Biochemist: A proline sits in a loop of our target, ribonuclease P protein component 4, with two helices of a 92-residue minibinder resting against it.

The target sequence is MVHLYKQALSRLRKGEKDLARRYIEIIIDISRRTRVKPPRYIKRGFCKKCHIPLIPGLTARVRIQSEGKGSRVVVTCLECGWIKRYMIKARRQES

The binder starts as SIVYDLRDDLYDLRDDYNDARREKARGSKSSRRRAKRQFVSILRKAERLQPMYLEAVRRVSRRERRLMDRLLDLFVMIVKDSINNIEIINNQ

The two are predicted to dock like this:
């Protein structure tokens, strides 16, 4: 899986978005068939909606948003608009 | 060149990342909390580097392509692993 992910990044660097997505789809297919989960950095390294590799600044925007009760990390796929949010817990948690 | 400027900034970020990992490895609840704040700081710095990274990709020369490929891998790894560590610490 690591080799396929690196190939996906290599294709994306050359502007070959569709081929990069196909490499990601192969990783997904292998994971399903073998019941073997990808390493975490691969698992979180592509858009779940359009399968583009997520590269901060290129295909993704990574931001820290400070809102109300706490901050969150917001990852936006710039190719299709898919958004994933990761909570940064508030310092105090009384409710 | 902008690629070399990016290299310097990413290597500084890598040092911050290694420090955060070392702090997490100490294992106490307080060291994990401090490490989480360090990972958040790393992500704030990464957020500010994204425009420079995009510009470097646009301007990279043929001589700089191998370096730029390594910097891309480094940047992606630092961002993804920092997010992952924040989640791990949140679930502890």
């Amino acid at each position: 899986m690591v080799h396929l992910y690196k190939q996906a990044l290599s294709r994306l660097r050359k502007g070959e978005k569709d081929l990069a997505r196909r490499y990601i789809e192969i990783i997904i297919d292998i994971s399903r068939r073998t019941r073997v989960k990808p390493p975490r950095y691969i698992k979180r390294g592509f858009c779940k909606k359009c399968h583009i590799p997520l590269i901060p600044g290129l295909t993704a925007r990574v931001r820290i948003q400070s809102e109300g009760k706490g901050s969150r990390v917001v990852v936006t796929c710039l190719e299709c608009g898919w958004i994933k949010r990761y909570m940064i817990k508030a310092r105090r948690q009384e409710s | 060149s902008i690629v070399y400027d990016l290299r310097d900034d990413l290597y500084d970020l890598r040092d911050d990342y290694n420090d955060a990992r070392r702090e997490k490895a100490r294992g106490s609840k307080s060291s994990r909390r401090r490490a989480k704040r360090q990972f958040v700081s790393i992500l704030r710095k990464a957020e500010r580097l994204q425009p420079m990274y995009l510009e470097a990709v646009r301007r990279v020369s043929r001589r700089e392509r191998r370096l730029m490929d390594r910097l891309l891998d480094l940047f992606v790894m630092i961002v993804k692993d920092s997010i992952n560590n924040i989640e791990i610490i949140n679930n502890q």

How are its variants judged?

Structural biologist: Each is compared with the baseline, the best design so far. All structures and binding outcomes here come from computation, not experiment.

Biochemist: The first step is L72T, in binder helix 3, where the leucine lies against the target's R13 and I55. What happens?

Structural biologist: Predicted binding is much stronger, and L72T enters the baseline. The threonine keeps I55 but leaves R13, which now meets binder V57 and M68, while binder D69 hydrogen-bonds to target S10. The smaller side chain may let its neighbours settle closer.

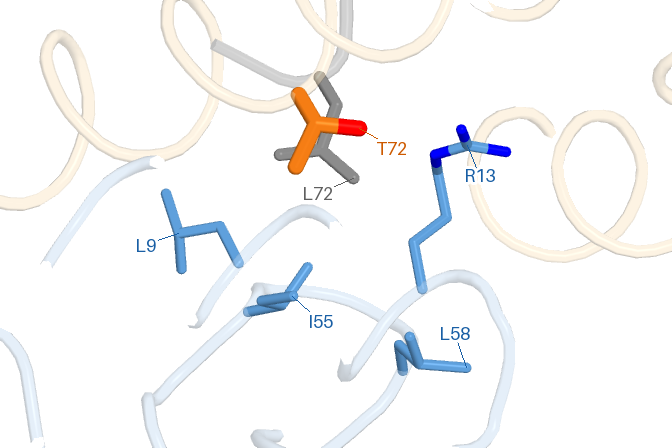
L72T beside target L9, R13, I55 and L58, with the old side chain gray, the new one orange and target residues blue. Only one of the repeated predictions is pictured each time, with dashes for its possible hydrogen bonds; the description keeps to bonds found in a majority of the models.

Biochemist: One turn along, binder V76 touches target Y5, L9 and I55. What about V76A?

Structural biologist: That is expected to hurt, so valine stays. Alanine only grazes target L9, L54 and P56, probably leaving this hydrophobic patch underfilled.

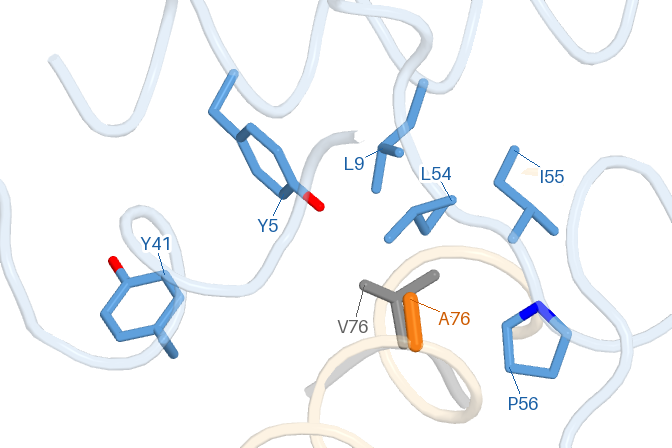
V76A with target Y5, L9, Y41, L54, I55 and P56.

Biochemist: In binder helix 2, Y53 rests on target I55, and L54 skims target G57 and L58. How do Y53V and L54T fare together?

Structural biologist: Predicted binding is weaker, and neither is kept. The threonine hydrogen-bonds to the G57 backbone, but the valine scarcely reaches target P56, and binder E47 and Q50 lose backbone bonds to target I64 and G57. Losing the aromatic ring may matter, though the substitutions aren't separated.

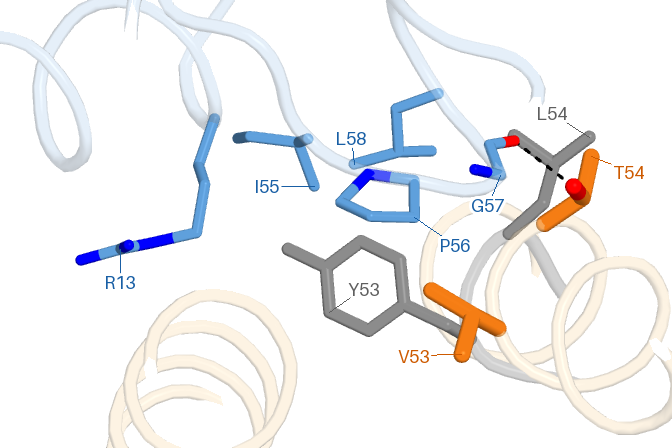
Y53V and L54T near target R13, I55, P56, G57 and L58.

Biochemist: Next come R44K and Q50Y. Binder R44 leans on target I64, while Q50 lies over the proline, target P56, and hydrogen-bonds to the backbone at G57 and V62.

Structural biologist: The pair is predicted to diminish binding sharply, so the baseline stands. Lysine still touches I64 and tyrosine keeps the V62 bond, but the G57 bond goes, as does binder E47's bond to I64. The ring plausibly fits this loop less well than glutamine's amide.

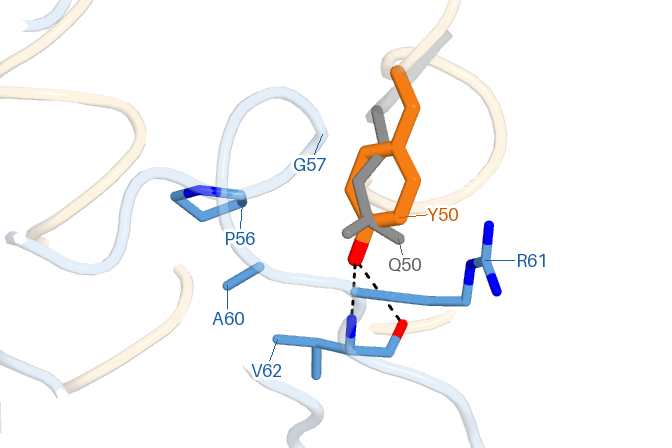
Q50Y against target P56, G57, A60, R61 and V62.

Biochemist: What about K36L, where the helix 2 lysine just brushes target I88 and K89?

Structural biologist: Predicted binding is essentially unchanged, and lysine stays. Binder N90 gains contact with K89, but the leucine remains peripheral, probably burying little surface.

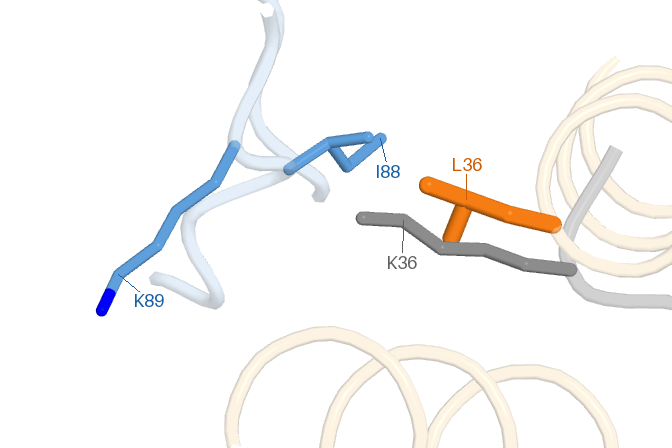
K36L beside target I88 and K89.

Biochemist: Suppose Q50H comes with E87W. The glutamine holds that loop backbone, and E87, in helix 3, forms a salt bridge with target R44 and touches target Y86.

Structural biologist: Predicted binding is greatly reduced, and both are dropped. Histidine touches the loop without either backbone bond, and tryptophan hardly reaches R44. Binder E47 and K80 also lose hydrogen bonds. Lost polar pairing is the likely cause, but neither substitution can be blamed alone.

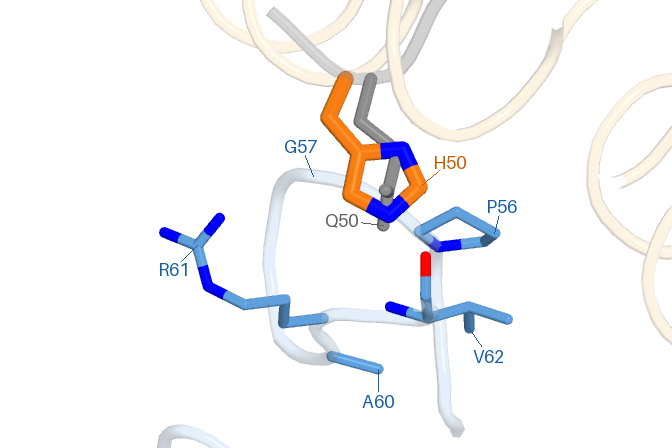
Q50H with target P56, G57, A60, R61 and V62.

Biochemist: And K80Y with D81A, in helix 3? The lysine hydrogen-bonds to target Y5 and the Y41 backbone, lying along Y41, R44 and G45. The aspartate pairs with target R40.

Structural biologist: This step is predicted to boost binding, and both substitutions join the baseline. Tyrosine retains the packing, extends it to target L54 and V75, and hydrogen-bonds to the L54 backbone. Alanine gives up the salt bridge and only brushes Y41. The ring may fill this hollow better, although its effect isn't isolated.

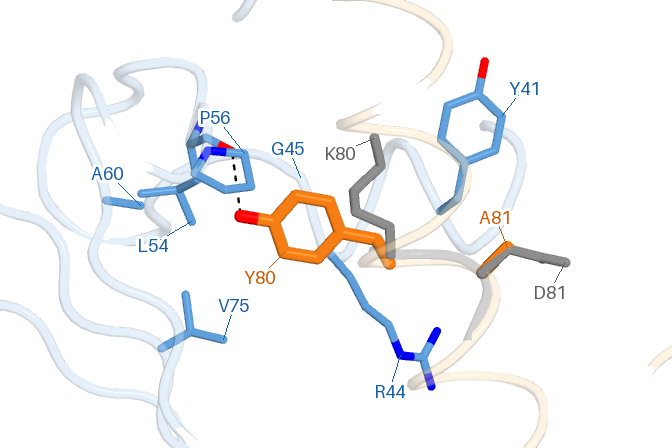
K80Y and D81A among target Y41, R44, G45, L54, P56, A60 and V75.

Biochemist: Binder N84 touches target R40 and R44, hydrogen-bonding to the latter. What does N84D do?

Structural biologist: It leaves predicted binding about level and isn't adopted. Aspartate forms salt bridges with both arginines, but the cost of stripping water from the charges may offset their attraction.

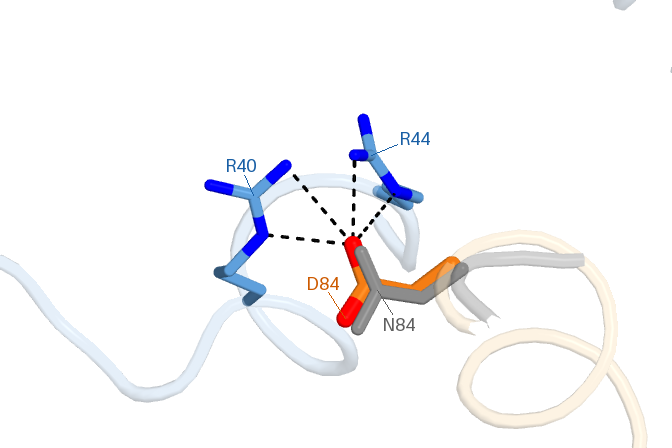
N84D with target R40 and R44.

Biochemist: How about M77V, where the helix 3 methionine lies against target Y41?

Structural biologist: No real change in binding is predicted, so methionine remains. Valine also reaches Y41, suggesting that a shorter hydrophobic side chain suffices.

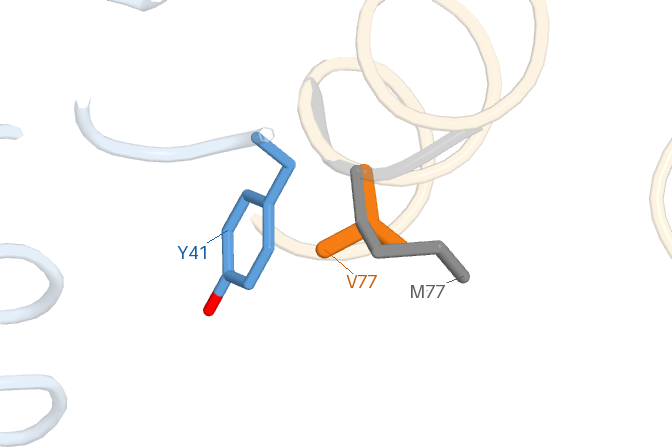
M77V next to target Y41.

Biochemist: Now Y53F and N90V. The tyrosine touches target I55, while the asparagine, near the end of helix 3, bonds to the target backbone at M87 and I88 and contacts A90.

Structural biologist: Predicted binding holds steady, as does the baseline. Phenylalanine keeps I55, so the hydroxyl looks dispensable. Valine rests on target I88 and K89, perhaps compensating for the lost hydrogen bonds.

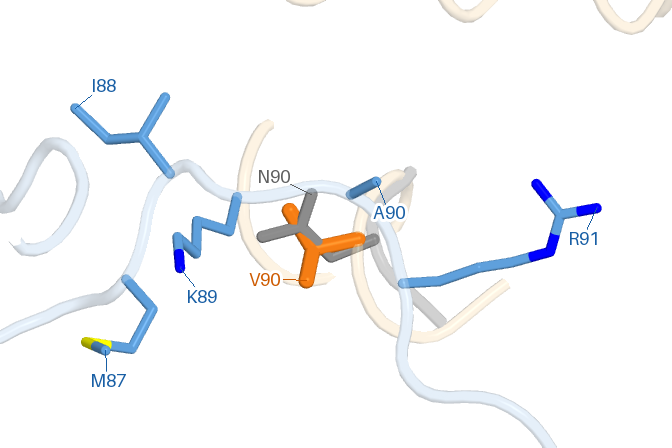
N90V alongside target M87, I88, K89, A90 and R91.

Biochemist: Binder Y80 fills its hollow and bonds to the target's L54 backbone. What follows from Y80F?

Structural biologist: It is expected neither to help nor to hurt, and tyrosine stays. Phenylalanine loses the bond but packs against the same residues, and binder L43 regains target V73. The ring seems to matter more than its hydroxyl.

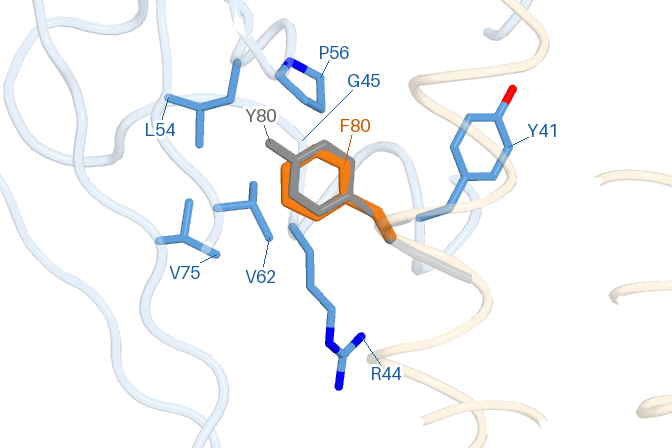
Y80F among target Y41, R44, G45, L54, P56, V62 and V75.

Biochemist: And E87D, shortening the glutamate that pairs with target R44 and touches Y86?

Structural biologist: Predicted binding is about the same, so glutamate is retained. Aspartate loses Y86 but preserves the salt bridge, which may be the more useful contact.

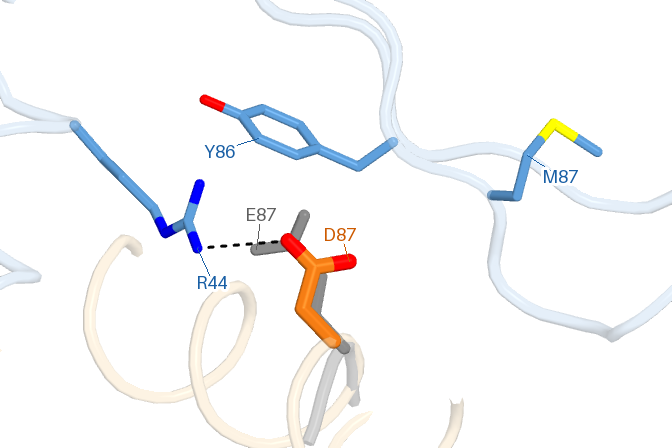
E87D near target R44, Y86 and M87.

Biochemist: V60, in a binder loop, only grazes target R13. Does V60T change anything?

Structural biologist: Predicted binding barely moves, and valine stays. Binder R65 gains a backbone hydrogen bond with R13, and binder Y80 meets target P56, but the threonine itself seems too peripheral to matter.

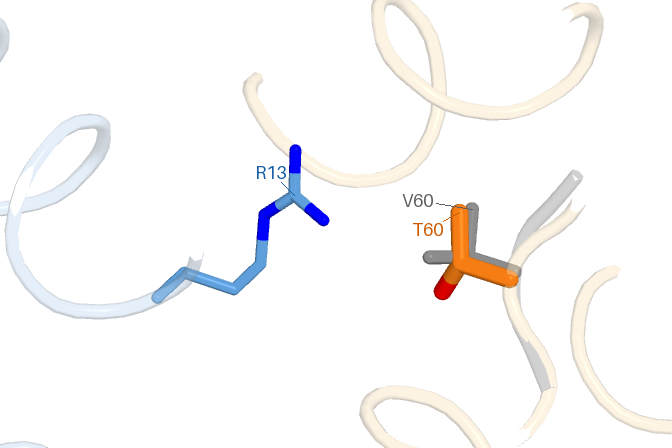
V60T beside target R13.

Biochemist: What if D73S accompanies N84D? In helix 3, D73 touches target K6, and N84 meets target R40 and R44.

Structural biologist: Predicted binding is effectively unchanged, so neither is carried forward. Serine still touches K6, and the new aspartate bridges both arginines. Charge at either position appears to add little.

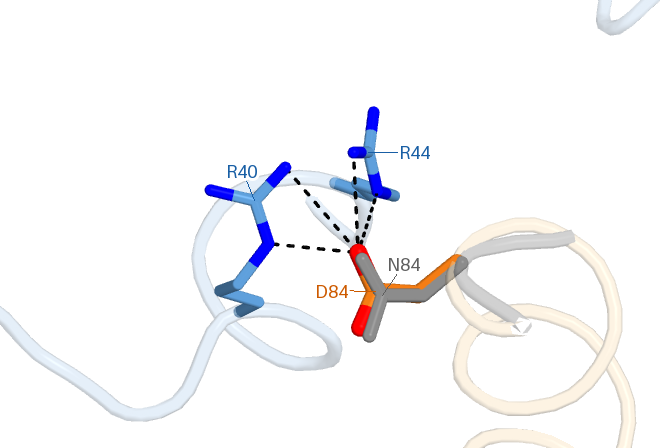
N84D facing target R40 and R44.

Biochemist: And R65E with N84D? R65, early in helix 3, is only in glancing contact with target R13, and N84 sits against the same arginine pair.

Structural biologist: The prediction is for similar binding, leaving the baseline in place. Glutamate forms a salt bridge with R13, and aspartate with target R40 and R44. Competition from water may explain why these bring no net gain.

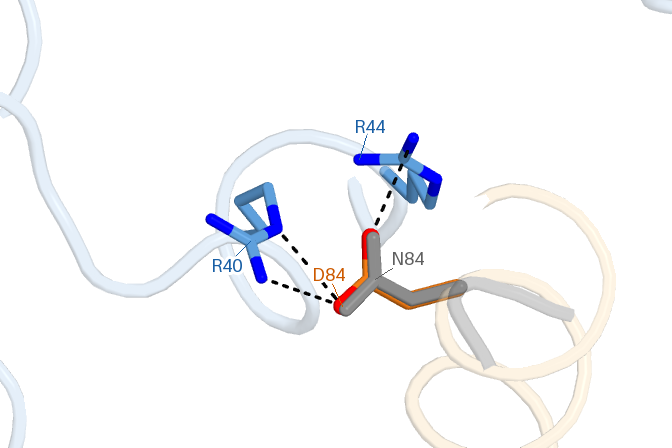
N84D shown with target R40 and R44.

Biochemist: How about Y80F with A81I? The tyrosine occupies its hollow, bonded to target L54, and the alanine brushes target Y41.

Structural biologist: Predicted binding stays roughly where it is, and the pair isn't kept. Phenylalanine preserves the packing without the bond, and isoleucine settles against Y41. Extra bulk at binder position 81 seems tolerated but unnecessary.

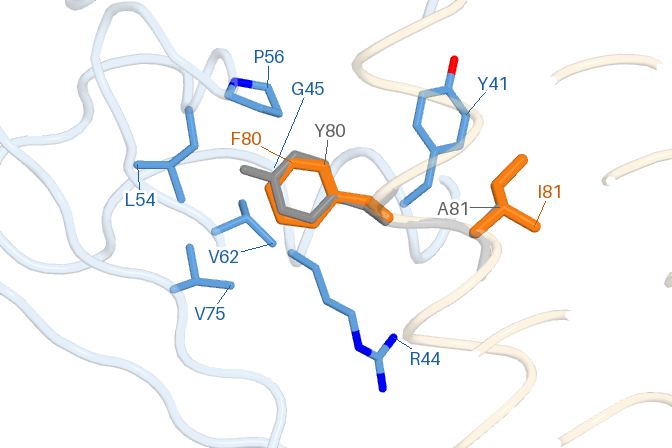
Y80F and A81I with target Y41, R44, G45, L54, P56, V62 and V75.

Biochemist: Which design comes out best overall?

Structural biologist: The one carrying L72T, K80Y and D81A, whose predicted binding is much stronger than the starting design's and whose interface is modelled with confidence.

Its sequence is SIVYDLRDDLYDLRDDYNDARREKARGSKSSRRRAKRQFVSILRKAERLQPMYLEAVRRVSRRERRLMDRLTDLFVMIVYASINNIEIINNQ

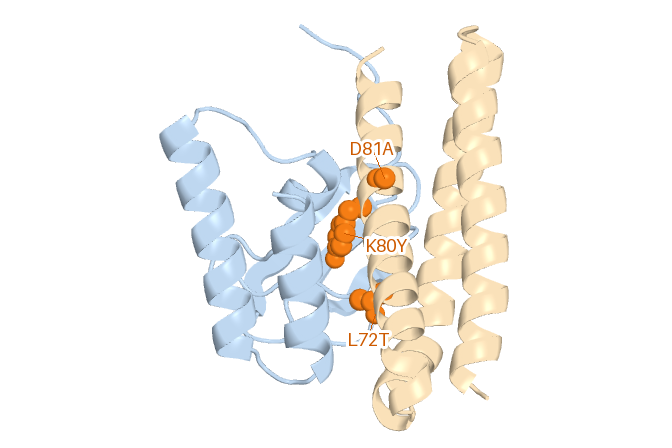
The whole final complex, with the target pale blue, the binder pale orange and side chains that differ from the start as orange spheres.

Biochemist: So what does this target want from a binder?

Structural biologist: Along binder helix 3, the predictions favor a compact threonine at 72 against target L9 and I55, valine at 76 on the adjoining hydrophobic patch, and an aromatic ring at 80 reaching target L54 and V75, with alanine or isoleucine at 81. Either acid at binder 87 can pair with target R44.

On helix 2, they favor glutamine at 50 to bond with the backbone of target G57 and V62, and an aromatic ring at 53 over target I55, though both inferences rest on paired substitutions. They argue against shrinking 76 or 53, or putting a ring at 50. Extra salt bridges to the target's arginines bring no predicted benefit, so close fit and backbone hydrogen bonds appear to deserve priority.